Minibinder variants against a putative restriction endonuclease domain-containing protein

The target was a putative restriction endonuclease domain-containing protein from Pseudomonadota.

Target sequence: MSLPAAQHRFSADDFLVWEAGQERKHEYLDGEVFAMAGASDAHVTIAGNLFIALRTHLRSGPCSVYISDMKLHAAADNAFFYPDVFVTCSQTDRAQNLTKGEPSLIAEVLSPGIAAYDRGQKFAAYRRFPTLREYLLVDSERVAVELFRRDEDSNLWVLHPFAADEQVTLSSVGLTLPVSALYEDVQLERGGASTAQVNAPADQAGHAARSD

Starting binder sequence: GISHLIIHLEESSNSDDRLEIFLTEDELDELIDKAFDVFYDNDDDFMTFEEAFVVIANEFLERQNQ

A model of the two together, with the target as the first chain:
């Protein structure tokens, strides 16, 4: 049966070809396409802090870390995503140039005002990666860090929150870092951020504006 | 099948507070979807994702215990 021209079946292969011609990155979930929104100063800085910590830690080892621009293929869900930060230790992934499919750690920075498809669908897709051990959530509006960790020997996930004065252990990659390191030089809109941003005047406020 | 979810609620290092819930895969997906909905749709500026998650998890526990 042929589909009417007005009812697109926008396949994964169609998406890959189409997105290569776009100026903006898009995510794809089983026929639906979602434009990626711009990110705040806080969001980008947090992702960068985590990336630097992971990149420094993983240097010269078998694992690679990516920020923002590496496409993750969730084949079981017929989906492509761009996680804020992820790590793969896979030989198969090392051989792939444009997509990865075997993440060990995925991190997302949580930002307000995102209206597109919800992040719950993303985590459901991420849970189906057999290689995934940890999923880290870092709030961009206040100091709040939560980690989902999978137990290798069972179908068990554990949610671990971390306070501002604690350390986060990312056991999938063997890295421990203070929560405060993720928020270094971050201006928070809602929760009293690092005072290092107090000299960010109004002429730079368009991206990292305070809210109260 | 049934998936296990343990929520380890640490407000400080070395706390062993936790909430344990056993869910089907579909129930886990529903719980997580609802937690994100609460987190992102809530005008309460003081709710973290973990707090939203615990609210929904407790609703699921109450449903299981009827």
């Amino acid at each position: 049966m042929s589909l009417p021209a007005a009812q697109h079946r926008f396949s994964a292969d169609d998406f890959l070809v189409w997105e290569a011609g776009q100026e903006r990155k898009h995510e794809y979930l089983d026929g639906e396409v979602f434009a990626m929104a711009g990110a705040s100063d806080a969001h980008v800085t947090i992702a960068g802090n985590l990336f630097i910590a992971l990149r420094t830690h993983l240097r010269s080892g078998p694992c690679s870390v990516y920020i923002s621009d590496m496409k993750l293929h969730a084949a079981a869900d017929n989906a492509f995503f761009y996680p804020d930060v992820f790590v793969t230790c896979s030989q198969t992934d090392r051989a792939q140039n444009l997509t990865k499919g075997e993440p060990s750690l995925i991190a997302e920075v949580l930002s307000p005002g995102i209206a597109a498809y919800d992040r719950g669908q993303k985590f459901a897709a991420y849970r189906r990666f057999p290689t995934l051990r940890e999923y880290l959530l870092v709030d961009s509006e206040r100091v709040a860090v939560e980690l989902f960790r999978r137990d290798e020997d069972s179908n068990l996930w554990v949610l671990h929150p971390f306070a501002a004065d604690e350390q986060v252990t990312l056991s999938s990659v063997g890295l421990t870092l203070p929560v405060s390191a993720l928020y270094e030089d971050v201006q928070l809109e809602r929760g009293g951020a690092s005072t290092a941003q107090v000299n960010a005047p109004a002429d730079q406020a368009g991206h990292a504006a305070r809210s109260d | 099948g049934i998936s296990h979810l343990i929520i380890h609620l640490e407000e400080s290092s070395n706390s062993d507070d936790r909430l344990e819930i056993f869910l089907t895969e579909d129930e886990l997906d529903e719980l997580i979807d609802k937690a994100f909905d609460v987190f992102y749709d809530n005008d309460d500026d003081f709710m973290t994702f973990e707090e939203a998650f615990v609210v929904i998890a407790n609703e699921f526990l109450e449903r299981q215990n009827q």

All structures and effects described here were computed from predicted interfaces, not measured.

1. The first variant carried E10->D, shortening a binder loop residue that only grazed the target's P161. Predicted binding was essentially unchanged, and the starting design remained the reference. D10 made no persistent contact, which suggested that the length of this peripheral acidic side chain mattered little.

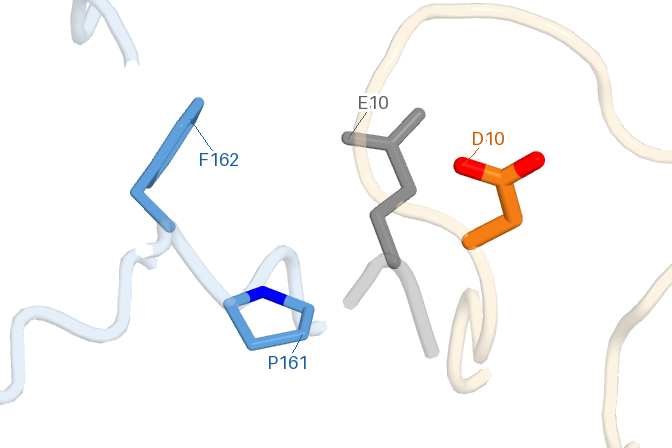
E10->D beside target P161 and F162, with the old side chain in gray, the new one in orange and target residues in blue. Throughout, dashed lines are the polar contacts of just the one model drawn; the text counts only contacts that most of the models share.

2. F39->L and F53->N removed two aromatic rings: F39, in the binder's first helix, had rested on target L110, and F53, in the second, on target F148 and L159. The pair was predicted to impair binding severely. The variant could not be placed reliably on the target, so its contacts were unknown. Loss of nonpolar packing was a plausible cause, although the two mutations could not be judged separately.

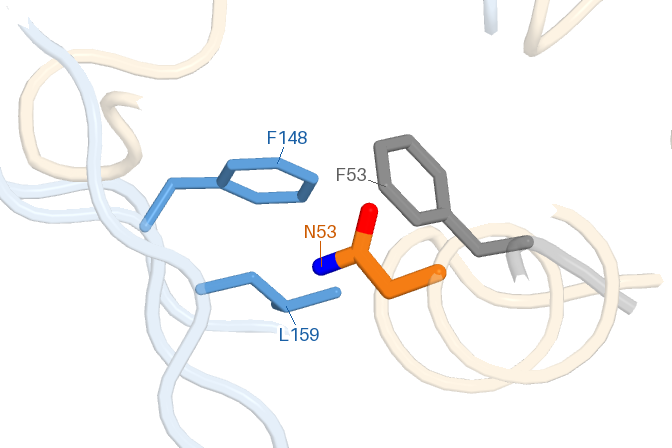
F53->N near target F148 and L159, with the variant laid onto the reference pose.

3. L5->K altered a residue of the binder's first strand that lay against target W157, while F36->T replaced a helix residue touching target R119 and L137. Together they impaired predicted binding. No dependable bound arrangement emerged. Both mutations exchanged a large hydrophobic side chain for a more polar one, and either may have cost useful packing.

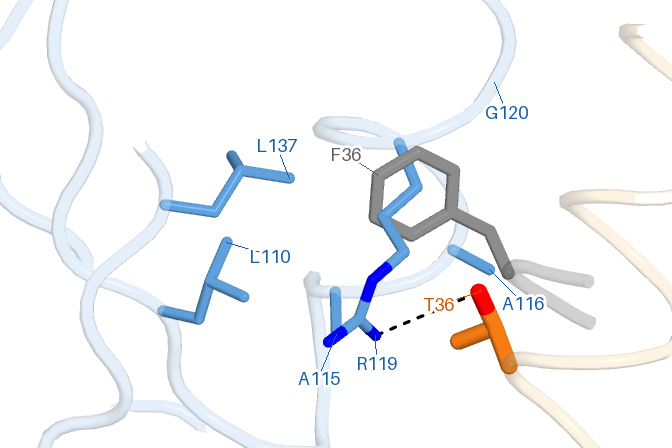
F36->T among target L110, A115, A116, R119, G120 and L137.

4. F53->G, made alone, deleted the side chain that had covered target F148 and L159. This mutation was predicted to impair binding, and the binder's position became uncertain. Glycine offers no side chain for packing and tends to destabilize helices, so the site probably needed nonpolar bulk presented on a well-formed helix.

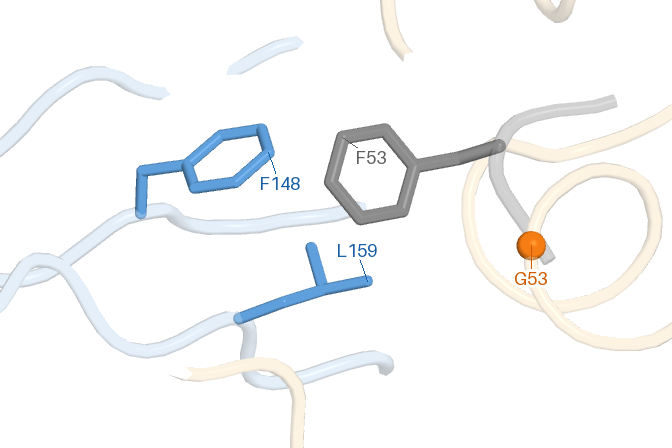
F53->G opposite target F148 and L159.

5. E11->P changed a loop residue at the fringe of target A163 and E166, and D43->Y a first-helix residue with no stable target partner. Predicted binding improved greatly, and this variant became the reference. P11 lay against target F162 and A163. Y43 packed among target P112, D139, E141 and R142, with a hydrogen bond to D139 and a backbone hydrogen bond to R142; binder I2 also gained a backbone hydrogen bond to target N155. Tyrosine, with its broad ring and polar tip, appeared to fill an unused site, and proline removed a negative charge near target E166. Either mutation, or both, could have produced the gain.

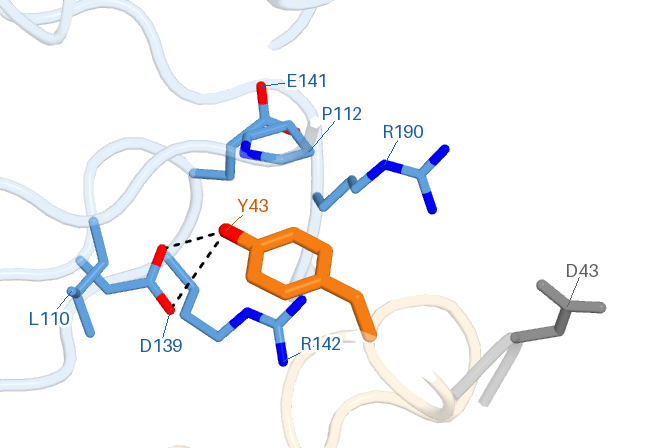
D43->Y among target L110, P112, D139, E141, R142 and R190, with the old binder laid onto the new pose.

6. P11->E restored glutamate where proline had contacted target F162 and A163, and D33->E lengthened a residue that skimmed target G120 and Q121. The combination was predicted to impair binding and was not retained. E11 sat against the like-charged target E166, whereas E33 only brushed target G120. Repulsion and lost proline packing offered the likelier explanation, though an effect of E33 was not excluded.

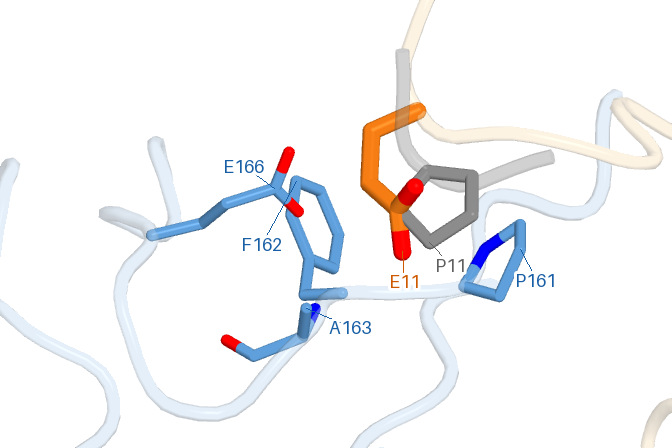
P11->E near target P161, F162, A163 and E166.

7. S3->K placed a long, charged side chain early in the first strand, where serine had lightly touched target N155. Modelled binding was impaired. K3 found no lasting partner, binder I2 and H4 lost their backbone hydrogen bonds to N155, and binder I7 no longer packed against target L159. Lysine may have unsettled the pairing of the binder and target strands.

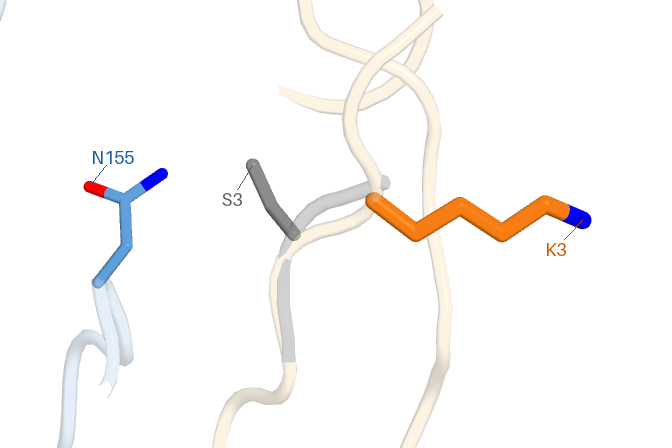
S3->K beside target N155.

8. S3->I replaced the same serine, at the edge of target N155, with a branched hydrophobic residue. It was predicted to improve binding and was carried into the reference. I3 made only glancing contacts with target R127, N155 and W157, while binder Y40 gained a hydrogen bond to the backbone of target S111. The light contacts of I3 explained little; isoleucine's preference for strand conformations may have steadied this segment.

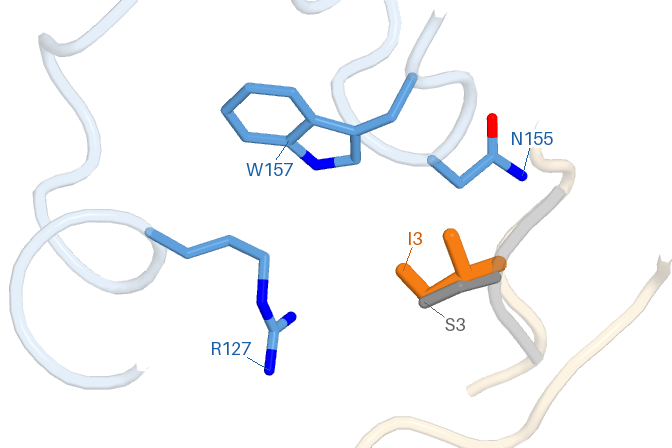
S3->I near target R127, N155 and W157.

9. L5->I reshaped the side chain lying on target W157, and P11->K replaced the proline next to target F162 and A163. The prediction was for impaired binding, so the reference stood. I5 still met W157, but K11 had no settled contact, and the salt bridge between binder E25 and target R127 disappeared. Lost loop packing may have contributed, although neither mutation was tested alone.

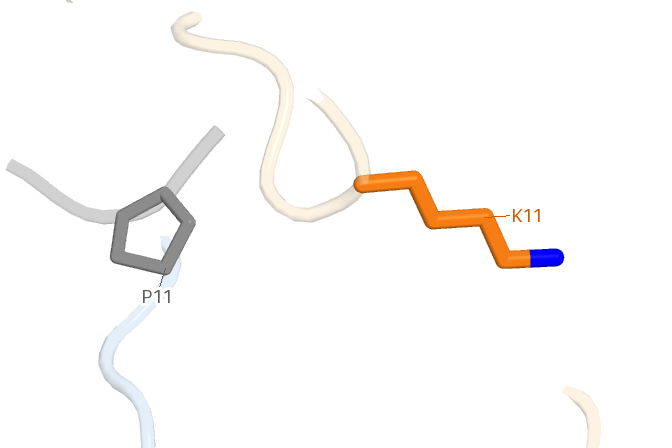
P11->K, with the old binder laid onto the new pose and no target residue near enough to draw.

10. H4->K changed a residue that touched target L156 and paired through its backbone with target N155 and W157; I32->M changed one resting on target F123. No appreciable shift in binding was predicted, and neither was kept. K4 preserved the histidine's contacts, and M32 reached target F148 as well as F123. Position 4 presumably tolerated the exchange because its hydrogen bonds came from the main chain.

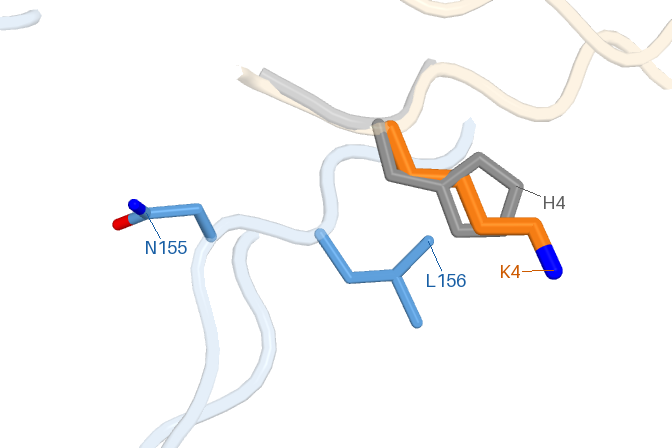
H4->K alongside target N155 and L156.

11. This variant combined L5->I, F46->G and E50->T. L5 had contacted target W157, F46 had scarcely reached target R142, and E50 had packed against target E146, L159 and P161, with a backbone hydrogen bond to E146. The set was predicted to improve binding, and all three mutations entered the reference. I5 and G46 made much the same contacts as their predecessors. T50 stayed against L159 and P161, kept the backbone bond and added a hydrogen bond to E146. Offering that acid a hydroxyl in place of another carboxylate was a plausible benefit, but it was not isolated.

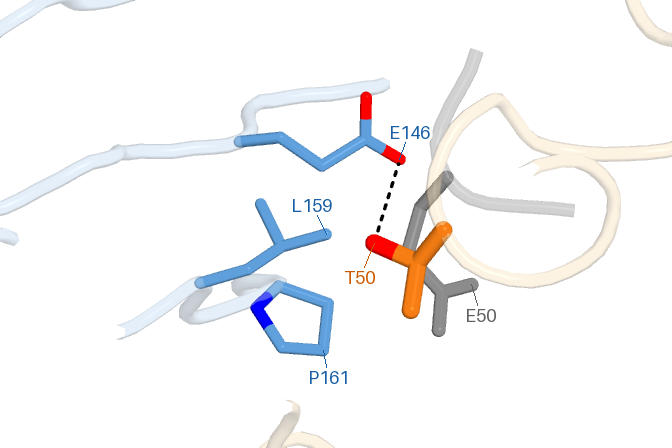
E50->T beside target E146, L159 and P161.

12. I5->L, L28->F and D33->S altered residues that, respectively, lay on target W157, lay on target R127, and grazed target G120 and Q121. Computed binding stayed about level, leaving the reference in place. L5 retained W157, F28 spanned R127 and W157, and S33 remained marginal to G120. Binder T50 lost its packing against target L159, which may have offset the ring's wider reach.

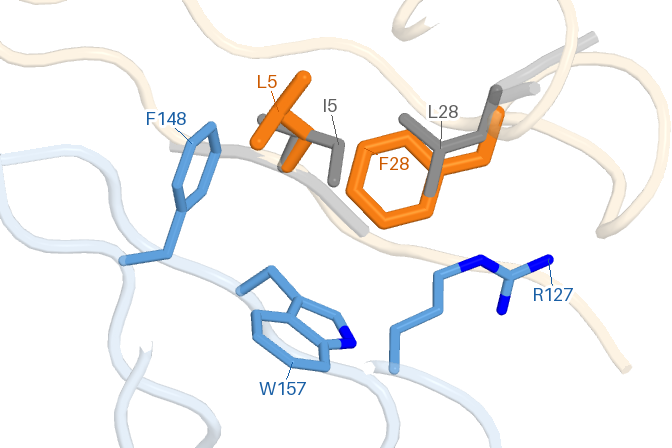
L28->F and I5->L with target R127, F148 and W157.

13. I7->T, E10->V and L28->K were introduced together. I7 had packed against target L159 and L28 against target R127, while E10 had only skirted target P161. A large impairment of binding was predicted. T7 still touched L159 and hydrogen-bonded to its backbone, and V10 stayed peripheral. K28 contacted target W157 and R127, bringing positive charge close to the arginine. The backbone bonds to target N155 and the packing of binder I5 on W157 were lost. Repulsion and a loosened strand were both reasonable explanations.

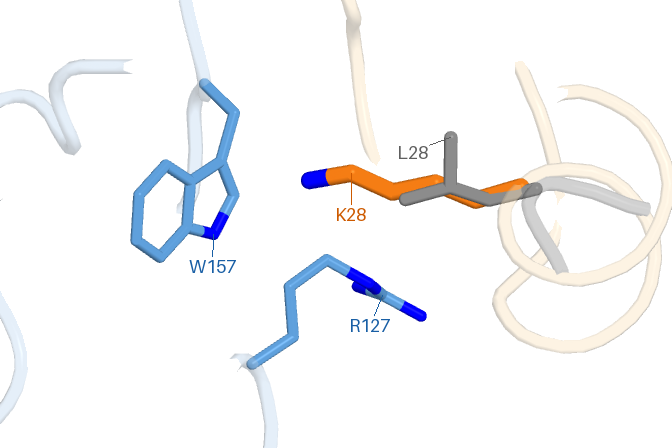
L28->K next to target R127 and W157.

14. P11->R, F36->D and F49->K put charges at three nonpolar positions. P11 had contacted target P161, F162 and A163; F36, target R119 and G120; and F49, target L137 and F148. Predicted binding was sharply impaired. R11 kept only A163. D36 retained both partners and hydrogen-bonded to the G120 backbone, while K49 kept L137, lost F148 and made a backbone hydrogen bond to target E146. The new bonds probably could not repay the loss of aromatic packing and the cost of drawing charges out of water.

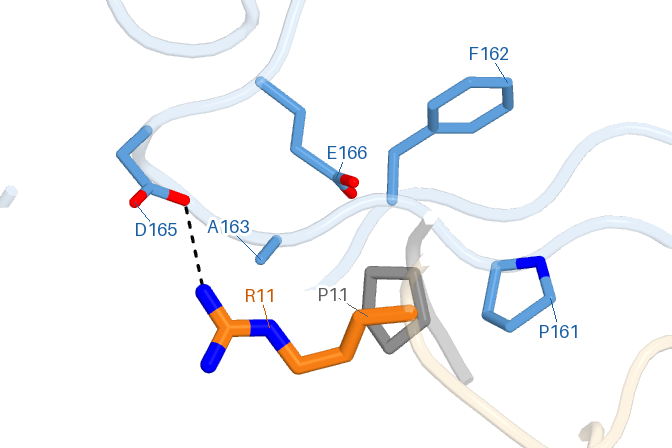
P11->R near target P161, F162, A163, D165 and E166.

15. P11->S, Y40->F and F53->M replaced the proline on target P161, F162 and A163, the tyrosine on target P112 and A116, and the phenylalanine on target F148 and L159. The variant roughly matched the reference in predicted binding and was not adopted. S11 hydrogen-bonded to target E166, F40 met target P112 and R119, and M53 kept both of the ring's partners. Methionine apparently supplied enough nonpolar bulk, and serine's bond may have compensated for lost proline packing.

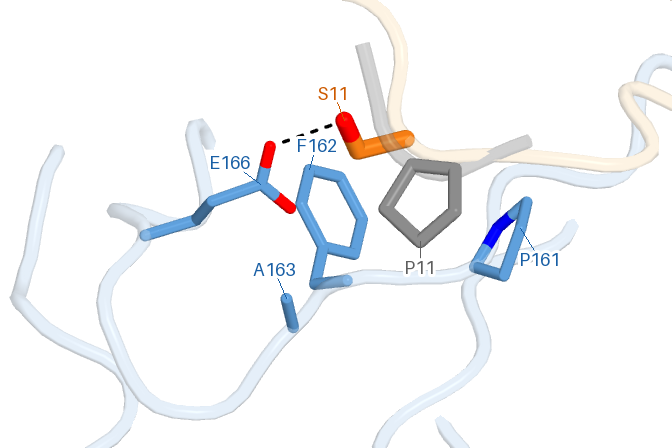
P11->S with target P161, F162, A163 and E166.

16. I5->L and L28->F revisited the residues packed against target W157 and R127, this time with binder D33 intact. The pair made little difference to expected binding, and the reference was retained. L5 stayed on W157, and F28 touched both R127 and W157. The resemblance to variant 12 suggested that aspartate and serine served about equally at position 33.

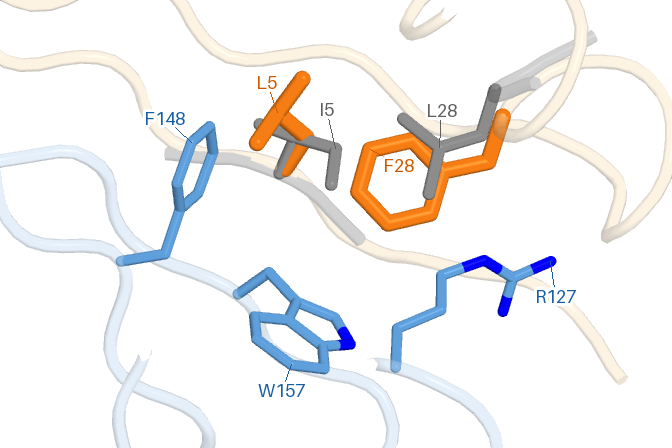
L28->F and I5->L near target R127, F148 and W157.

17. L28->F and D33->S changed the leucine on target R127 and the aspartate bordering target G120 and Q121, leaving binder I5 in place. Binding was predicted to remain much the same, and neither was carried forward. F28 contacted R127 and target W157, and S33 hydrogen-bonded to target D118, but I5 lost its contact with W157. The larger ring may simply have traded one contact for another.

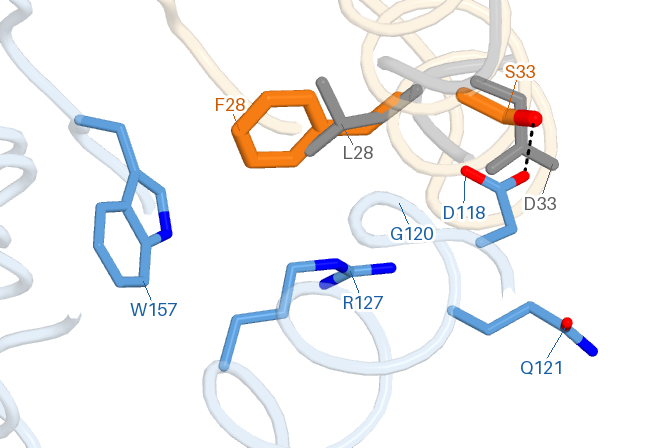
L28->F and D33->S with target D118, G120, Q121, R127 and W157.

The best design overall was variant 11, which carried S3->I, L5->I, E11->P, D43->Y, F46->G and E50->T. Its predicted binding was greatly improved over the start, and its interface was modelled with confidence.

Final binder sequence: GIIHIIIHLEPSSNSDDRLEIFLTEDELDELIDKAFDVFYDNYDDGMTFTEAFVVIANEFLERQNQ

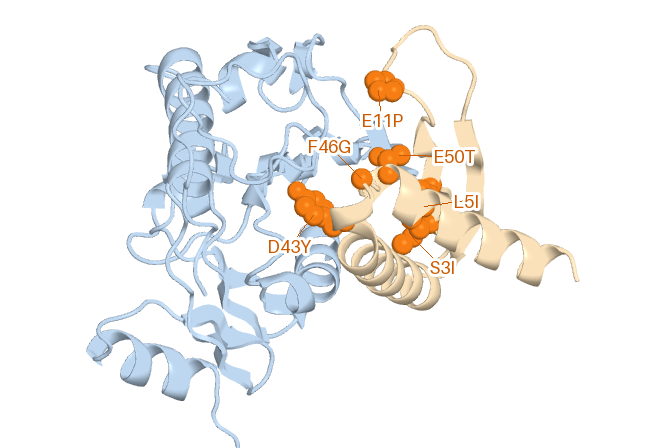
The whole final complex, with the target in pale blue, the binder in pale orange and side chains that differ from the start as orange spheres.

The predictions favored a binder strand whose residues 4, 6 and 8 paired through the backbone with target N155, W157 and L159. Along it, they favored isoleucine at position 3 and hydrophobic side chains at 5 and 7, over target W157 and L159.

On the helices, they favored substantial nonpolar residues: leucine or phenylalanine at 28 against target R127, isoleucine or methionine at 32 against target F123, F36 against target R119, F39 against target L110, and F49 with phenylalanine or methionine at 53 over the target patch of L137, F148 and L159. Around this core, the best design offered hydroxyl-bearing Y43 and T50 to target D139 and E146, acidic D29 to target R127 and R128, and acidic D44 to target R190, with P11 against the target loop from P161 to A163.

The features to avoid, by these predictions, were lysine at 3 and glycine at 53 and, on the less direct evidence of combined mutations, charged or small polar residues at the hydrophobic contacts, long charged residues at 11, and like charges facing target R127 or E166. Additional contacts alone did not guarantee better predicted binding.